# A nanobody against a PadR-family transcription regulator

The target, an alphaproteobacterial protein with a PadR N-terminal domain: MKRNRPLSSQAQDLLAILASAPNDWCYGYELMKATGIKSGTLYPVLMRLDERGLLESKWTPPDVEGKPPRHAYRLTDAGLKAAREVKASSPTLTSFKEQTA

The starting nanobody: QVQLQESGGGLVQAGGSLRLSCAASEHIYNLDAIGWFRQAPGKEREFVAAIFLFFDEKYYADSVKGRFTISRDNAKRTQYLQMSSLKPEDTAVYYCAAFELSKYGFDFDDMDYWGQGTQVTVSS

Predicted structure:
Amino acid sequence: MKRNRPLSSQAQDLLAILASAPNDWCYGYELMKATGIKSGTLYPVLMRLDERGLLESKWTPPDVEGKPPRHAYRLTDAGLKAAREVKASSPTLTSFKEQTA
Amino acid sequence: QVQLQESGGGLVQAGGSLRLSCAASEHIYNLDAIGWFRQAPGKEREFVAAIFLFFDEKYYADSVKGRFTISRDNAKRTQYLQMSSLKPEDTAVYYCAAFELSKYGFDFDDMDYWGQGTQVTVSS
Repeated sequence: MKRNRPLSSQAQDLLAILASAPNDWCYGYELMKATGIKSGTLYPVLMRLDERGLLESKWTPPDVEGKPPRHAYRLTDAGLKAAREVKASSPTLTSFKEQTA
Repeated sequence: QVQLQESGGGLVQAGGSLRLSCAASEHIYNLDAIGWFRQAPGKEREFVAAIFLFFDEKYYADSVKGRFTISRDNAKRTQYLQMSSLKPEDTAVYYCAAFELSKYGFDFDDMDYWGQGTQVTVSS
């Protein structure tokens, strides 16, 4: 069913970054910094991953009382599976350990 | 120059209701979020409520949850704060704001536009 809508390269980059710390909640700024994707592209891609069931989001309380909250993102189990499939097709991630020796 | 203009403030008895409006003088490009803040005399400005536009998700400060509702009308470039069950502690100048959440949406220095403020006074 989902095989007829391939993930964009930006979506694949986001999956890889989020999968590197799968138990942590990440913020939009951190994702933009890590991928180079700007907010006008980042948030539509995050929304599409959420619609596919690959991503979950939540508001986190601010660190400082009276400040706005932050919107945070994490992969679902399906998102982690999708990220592993992207990682398996990436030669950089597959061979990184052997090249550093 | 974009201006935000609040209206709807005033004097109200405890337990009462008010609806604040905030209109933009012209279109705001690249808008990520809209929201309301307030500042009581002698206190720092504090967050009240916001809408994160890409996800159409709303967030409220704990002190106003269940009593306040934020909304917007895109066609009119207007946002609203419906305030119910008002308490004397809600007395403040209320500011509307428009800002980007691209830096995780918690820093007042990242806000692009602010209104002039409207006074809300809740008598006991």

The site spans the target's helical residues Tyr29, Tyr43, Leu46 and Met47, strand residues Ser57, Trp59, Arg70, His71 and Tyr73, and the loop from Pro61 to Pro69. Numbering is sequential along each chain, not by an antibody scheme, and all mutations are in the binder. Structures and binding effects alike are computed, not measured, and may be mistaken.

## The flanks of CDR3 and CDR2

Step 1 combines Tyr104Asn and Phe108Ser, replacing CDR3 rings that rest on target Tyr29 and Lys67, respectively. The pair is expected to weaken binding. The variant has no reliable pose, so lost ring packing is only a possible cause.

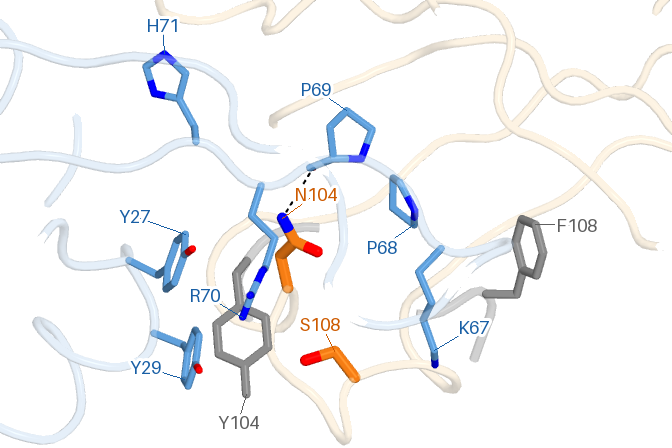
Tyr104Asn and Phe108Ser near target Tyr29 and Lys67, with old side chains gray, new ones orange and target residues blue. These views use one predicted model apiece and draw its polar contacts as dashes; some don't hold up in repeat predictions, and the text doesn't count them.

Step 2 makes Phe52Ser and Lys58Val in CDR2. Phe52 packs against target Tyr43, Trp59 and His71, while Lys58 only brushes Trp59. These mutations are predicted to benefit binding, and both carry forward. Ser52 keeps the Trp59 and His71 contacts, and Val58 stays peripheral. Binder Ala50 now meets Trp59, and binder Phe55 and Glu57 reach target Ser57, so removing the ring may let CDR2 settle differently.

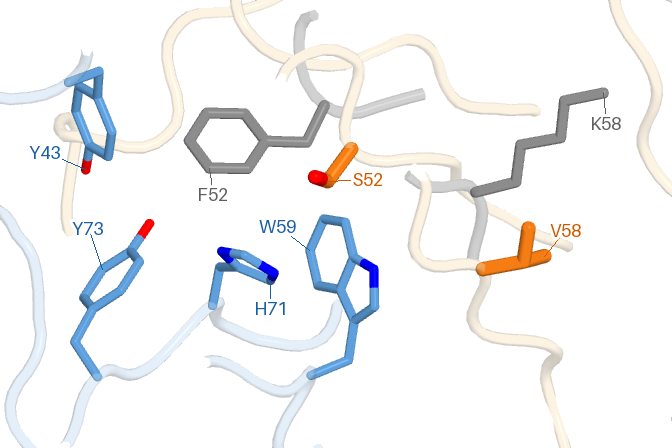
Phe52Ser and Lys58Val with target Tyr43, Trp59 and His71.

Step 3 tests Ser102Thr and Tyr104Ile. Ser102 grazes target Tyr29, Met32, Ser39 and Tyr43, and Tyr104 now lies on Arg70. Predicted binding is on par with the best design so far, which stays. Thr102 packs on target Leu42 and Tyr43, while Ile104 only skims Tyr29, so a gain and a loss may cancel.

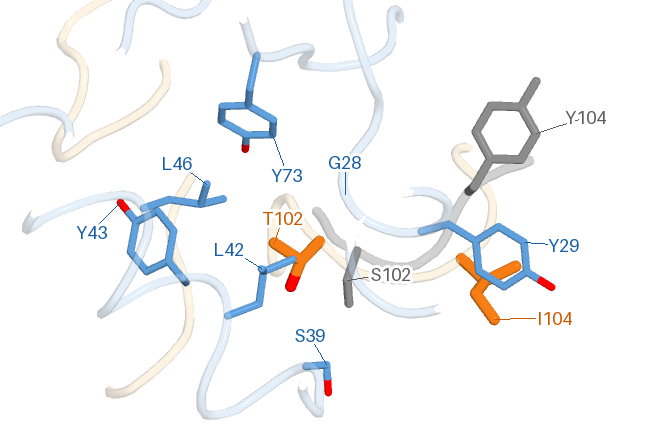
Ser102Thr and Tyr104Ile with target Tyr29, Leu42 and Tyr43.

## The surface around target Tyr43 and His71

Step 4 pairs Phe55Tyr with Ser102Arg. Phe55 nestles among target Tyr43, Leu46, Asp50, Ser57, His71 and Tyr73, whereas Ser102 makes only light contact. The modelled binder grips the target far less firmly. No pose is dependable, but an added hydroxyl in that pocket or a long cation at 102 could be hard to accommodate.

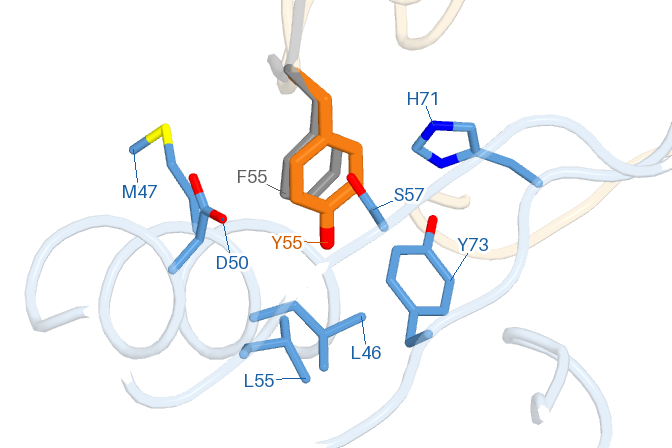
Phe55Tyr laid onto the earlier pose, among target Leu46, Asp50, His71 and Tyr73.

Step 5 introduces Val58Phe and Leu101Met. Val58 sits at the edge of target Trp59, and Leu101 packs against Tyr43, Trp59 and His71. Binding is expected to weaken sharply. The placement is uncertain, though flexible methionine may fit those rings less well than leucine.

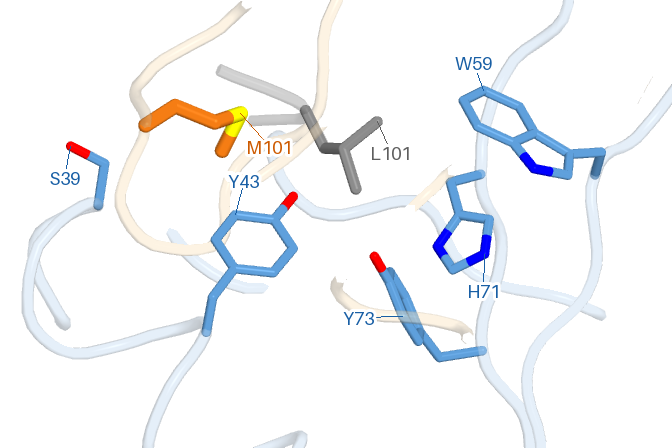
Leu101Met laid onto the earlier pose, beside target Tyr43, Trp59 and His71.

Step 6 makes Leu101Ile, against the same three rings, and Phe108Val, where the phenylalanine brushes target Gly66 and Lys67. The combination is predicted to be highly detrimental. No trustworthy pose emerges. Isoleucine is as hydrophobic as leucine but branches nearer the backbone, so shape may matter.

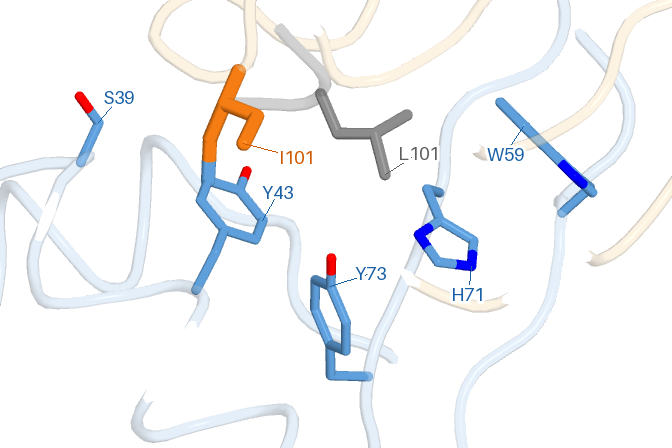
Leu101Ile with target Tyr43, Trp59 and His71.

Step 7 joins Leu101Lys to Ser102Tyr, changing both the leucine on those rings and its lightly engaged neighbour. Computed binding is much worse than for the best design so far. The pose is unresolved, but a charge in a hydrophobic contact and extra bulk beside it are both plausible causes.

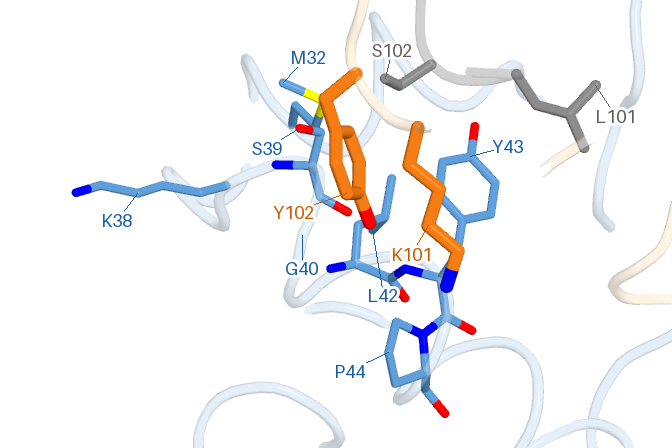
Leu101Lys and Ser102Tyr laid onto the earlier pose, near target Met32, Ser39 and Tyr43.

Step 8 changes the same two residues, both beside target Tyr43, with Leu101Ile and Ser102Gly. The predicted grip is looser. Each new residue only grazes Tyr43, and binder Ser52 and Tyr59 lose target His71 and Pro62, respectively. Isoleucine apparently fails to bridge the three rings as leucine does, and glycine may also loosen the loop.

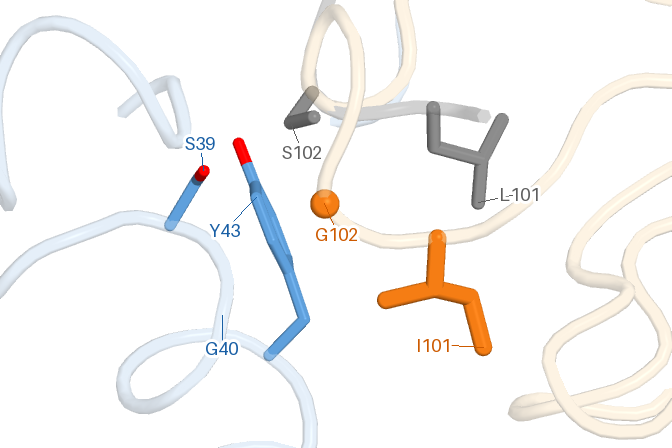
Leu101Ile and Ser102Gly near target Ser39 and Tyr43, with the old binder laid onto the new pose.

Step 9 applies Phe55Asp in the pocket by target Leu46 and Tyr73, and Leu101Phe against Tyr43, Trp59 and His71. This is expected to weaken binding. The model gives no firm pose. Aspartate would replace a well-packed ring with a negative charge near target Asp50, and phenylalanine may be too large at 101.

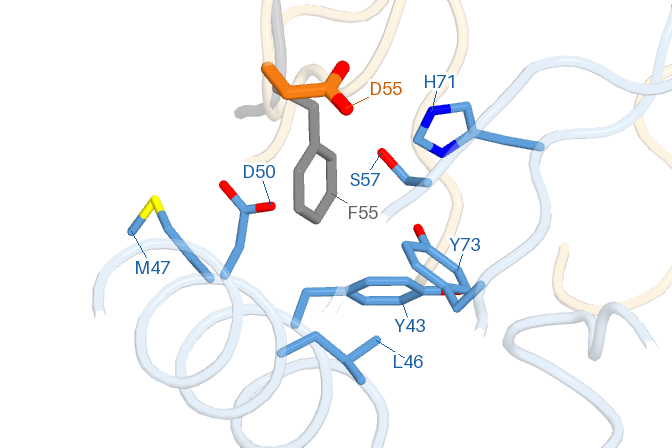
Phe55Asp among target Leu46, Asp50, His71 and Tyr73.

## The strands bearing target Trp59 and Arg70

Step 10 brings in Val58Trp and Tyr59Trp. Val58 hardly touches target Trp59, while binder Tyr59 lies across target Trp59, Pro62 and Pro69. The mutations are predicted to be detrimental. The variant cannot be placed with confidence; two adjacent indoles may crowd a surface that tyrosine already covers.

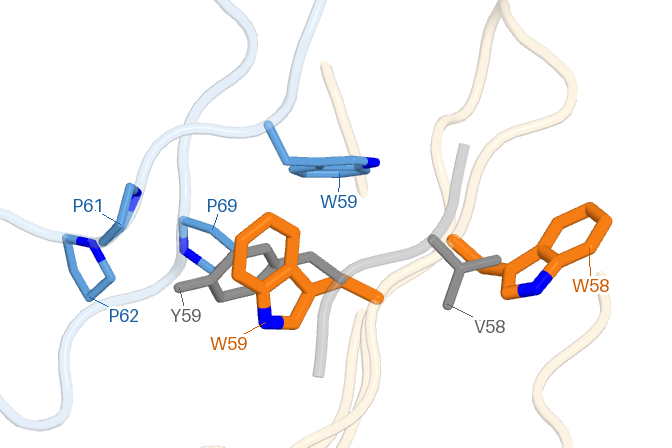
Val58Trp and Tyr59Trp beside target Trp59, Pro61, Pro62 and Pro69.

Step 11 makes Glu57Thr and Tyr104Asp. Glu57 hydrogen-bonds to target Ser57 and His71 and has a backbone hydrogen bond with Trp59, while Tyr104 rests on Arg70. Predicted binding is better than for the best design so far, and both mutations are kept. Thr57 gives up Ser57, retains the other bonds and adds one to Trp59. Asp104 packs on target Tyr29 and forms a salt bridge with Arg70. Either the shorter polar side chain or the charge pairing could account for the gain.

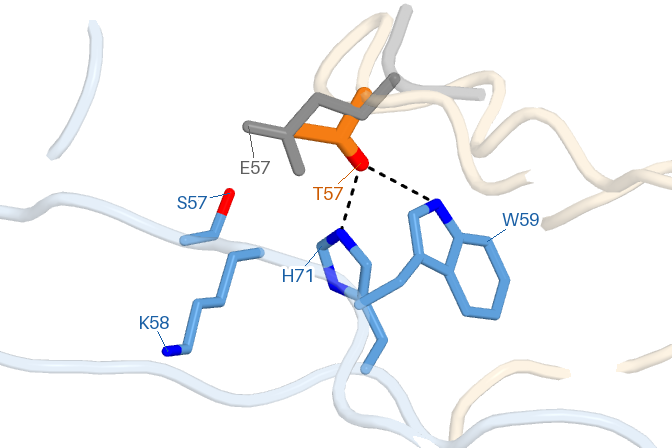
Glu57Thr with target Ser57, Trp59 and His71.

Step 12 combines Leu31Pro, Phe99Gln and Leu101Lys. Leu31 has no lasting target contact, Phe99 leans on target Trp59, and Leu101 still spans the three rings, with a backbone hydrogen bond to Tyr43. The computed grip is far weaker. There is no credible pose to inspect, but lysine at 101 again accompanies a large loss, suggesting that charge suits this spot poorly.

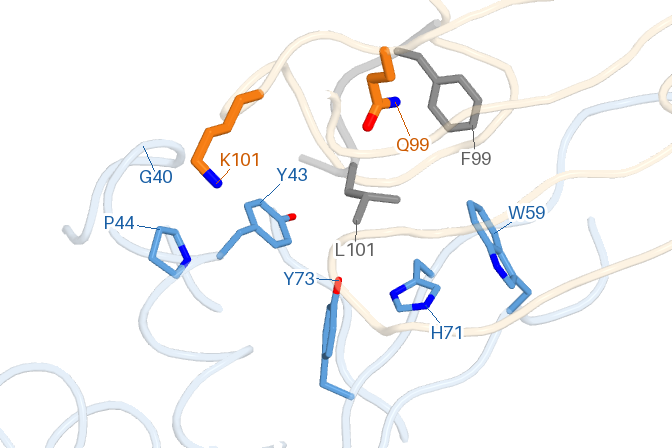
Phe99Gln and Leu101Lys laid onto the earlier pose, near target Tyr43, Trp59 and His71.

Step 13 makes Ile51Ser, Phe99Gly and Phe106Ile. Ile51 brushes target Trp59, Phe99 packs against it, and Phe106 covers Pro68, Pro69 and Arg70. The trio is expected to improve binding and carries forward. Ser51 stays marginal, Gly99 has no stable contact, and Ile106 keeps only Pro68. Elsewhere, binder Asn30 gains a backbone hydrogen bond with target Ser39, and Phe55 reaches target Leu55 and Ser57, though Ser52 loses its packing. The mutated residues' own contacts do not explain the gain; less bulk may let the loops reseat.

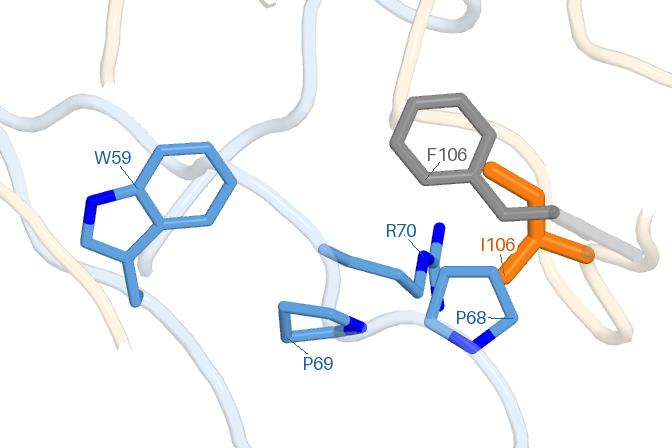
Phe106Ile with target Pro68, Pro69 and Arg70.

## The CDR3 tip at target Tyr29

Step 14 tests Ser102Tyr, Lys103Ser and Gly105Thr. Ser102 now fits against target Tyr27, Gly28 and Tyr29 and hydrogen-bonds to the Tyr29 backbone. Lys103 packs on Tyr29, both make backbone hydrogen bonds with Arg70, and Gly105 has no regular contact. The set is predicted to be strongly detrimental. Tyr102 shifts to target Trp59 and His71, Ser103 and Thr105 hold no contacts, and binder Glu100 loses Tyr43. The ring probably cannot fit where serine sits.

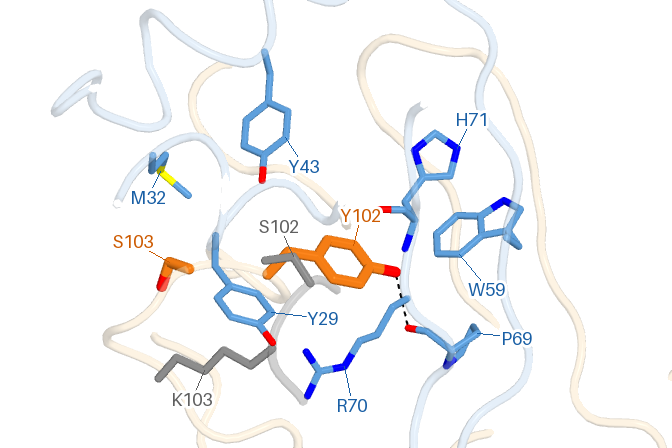
Ser102Tyr and Lys103Ser with target Tyr29, Trp59, Arg70 and His71.

Step 15 pairs Ser102Tyr, at that same hydrogen-bonded serine, with Ile106Val, where isoleucine touches target Pro68. Modelled binding is far below that of the best design so far. Tyr102 packs on target Gly28, Met32, Ser39 and Tyr43 and bonds backbone to backbone with Tyr29, but the Arg70 bond goes. Val106 loses Pro68, and binder Asn30 loses Ser39. The new packing seems not to repay these losses.

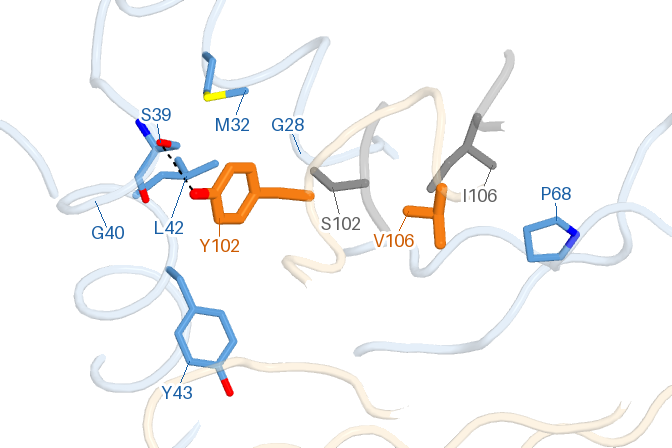
Ser102Tyr and Ile106Val near target Met32, Tyr43 and Pro68, with the old binder laid onto the new pose.

Step 16 makes Ile34Val, Lys103Ser and Ile106Val. Ile34 has no persistent target contact, Lys103 engages target Tyr29 and Arg70, and Ile106 meets Pro68. The predicted hold is much weaker. Val34 stays off the interface, Ser103 only grazes Tyr43, and Val106 skims Arg70. Binder Asp109 gains a salt bridge with target Lys67, but Asn30 and Asp32 lose Ser39 and Tyr43. The shorter CDR3 side chains may leave the loop poorly anchored.

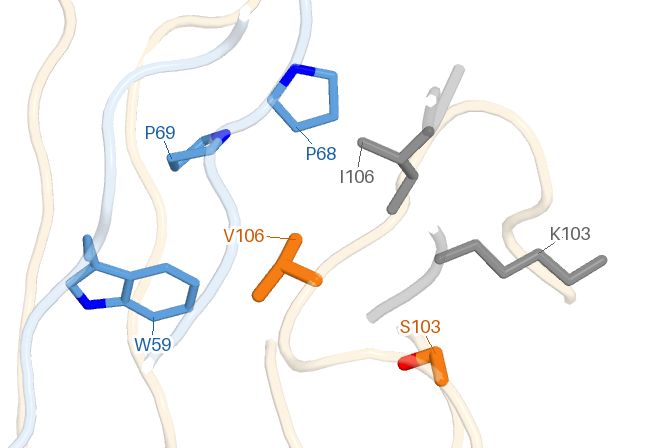
Lys103Ser and Ile106Val near target Trp59, Pro68 and Pro69, with the old binder laid onto the new pose.

## The whole interface

The best design overall comes from step 13: QVQLQESGGGLVQAGGSLRLSCAASEHIYNLDAIGWFRQAPGKEREFVAASSLFFDTVYYADSVKGRFTISRDNAKRTQYLQMSSLKPEDTAVYYCAAGELSKDGIDFDDMDYWGQGTQVTVSS

It carries Ile51Ser, Phe52Ser, Glu57Thr, Lys58Val, Phe99Gly, Tyr104Asp and Phe106Ile. Its predicted binding is far better than the starting nanobody's, with moderate confidence in the interface. No mutation was tested alone, so credit belongs to the combinations.

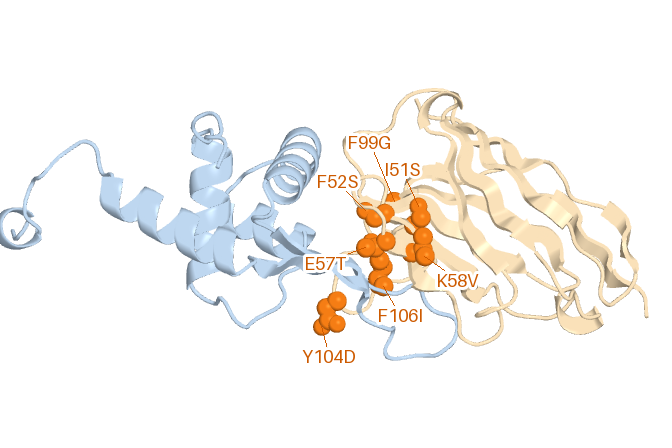
The final complex, with the target pale blue, the binder pale orange and side chains that differ from the start as orange spheres.

## What this target wants from a binder

The predictions favor hydrophobic anchors of particular shapes: Phe55 in the pocket by target Leu46 and Tyr73, Leu101 against target Trp59, and binder Tyr59 across Trp59 and the nearby prolines. Framework Phe37 and Phe47, never varied, join Ile106 and Phe108 on the target loop around Pro68.

Around these anchors, they favor compact polar residues: Thr57 bonding to target Trp59, Ser102 against the Tyr29 backbone, and Asp104 paired with Arg70. Lys103 supplies packing on Tyr29, and the better-scoring combinations shed aromatic bulk at binder positions 52, 99 and 106.

The changes to avoid, each predicted to lose in the combinations tried, are replacing Phe55 or Leu101, placing large residues at 58 or 102, and shortening Lys103, Ile106 or Phe108.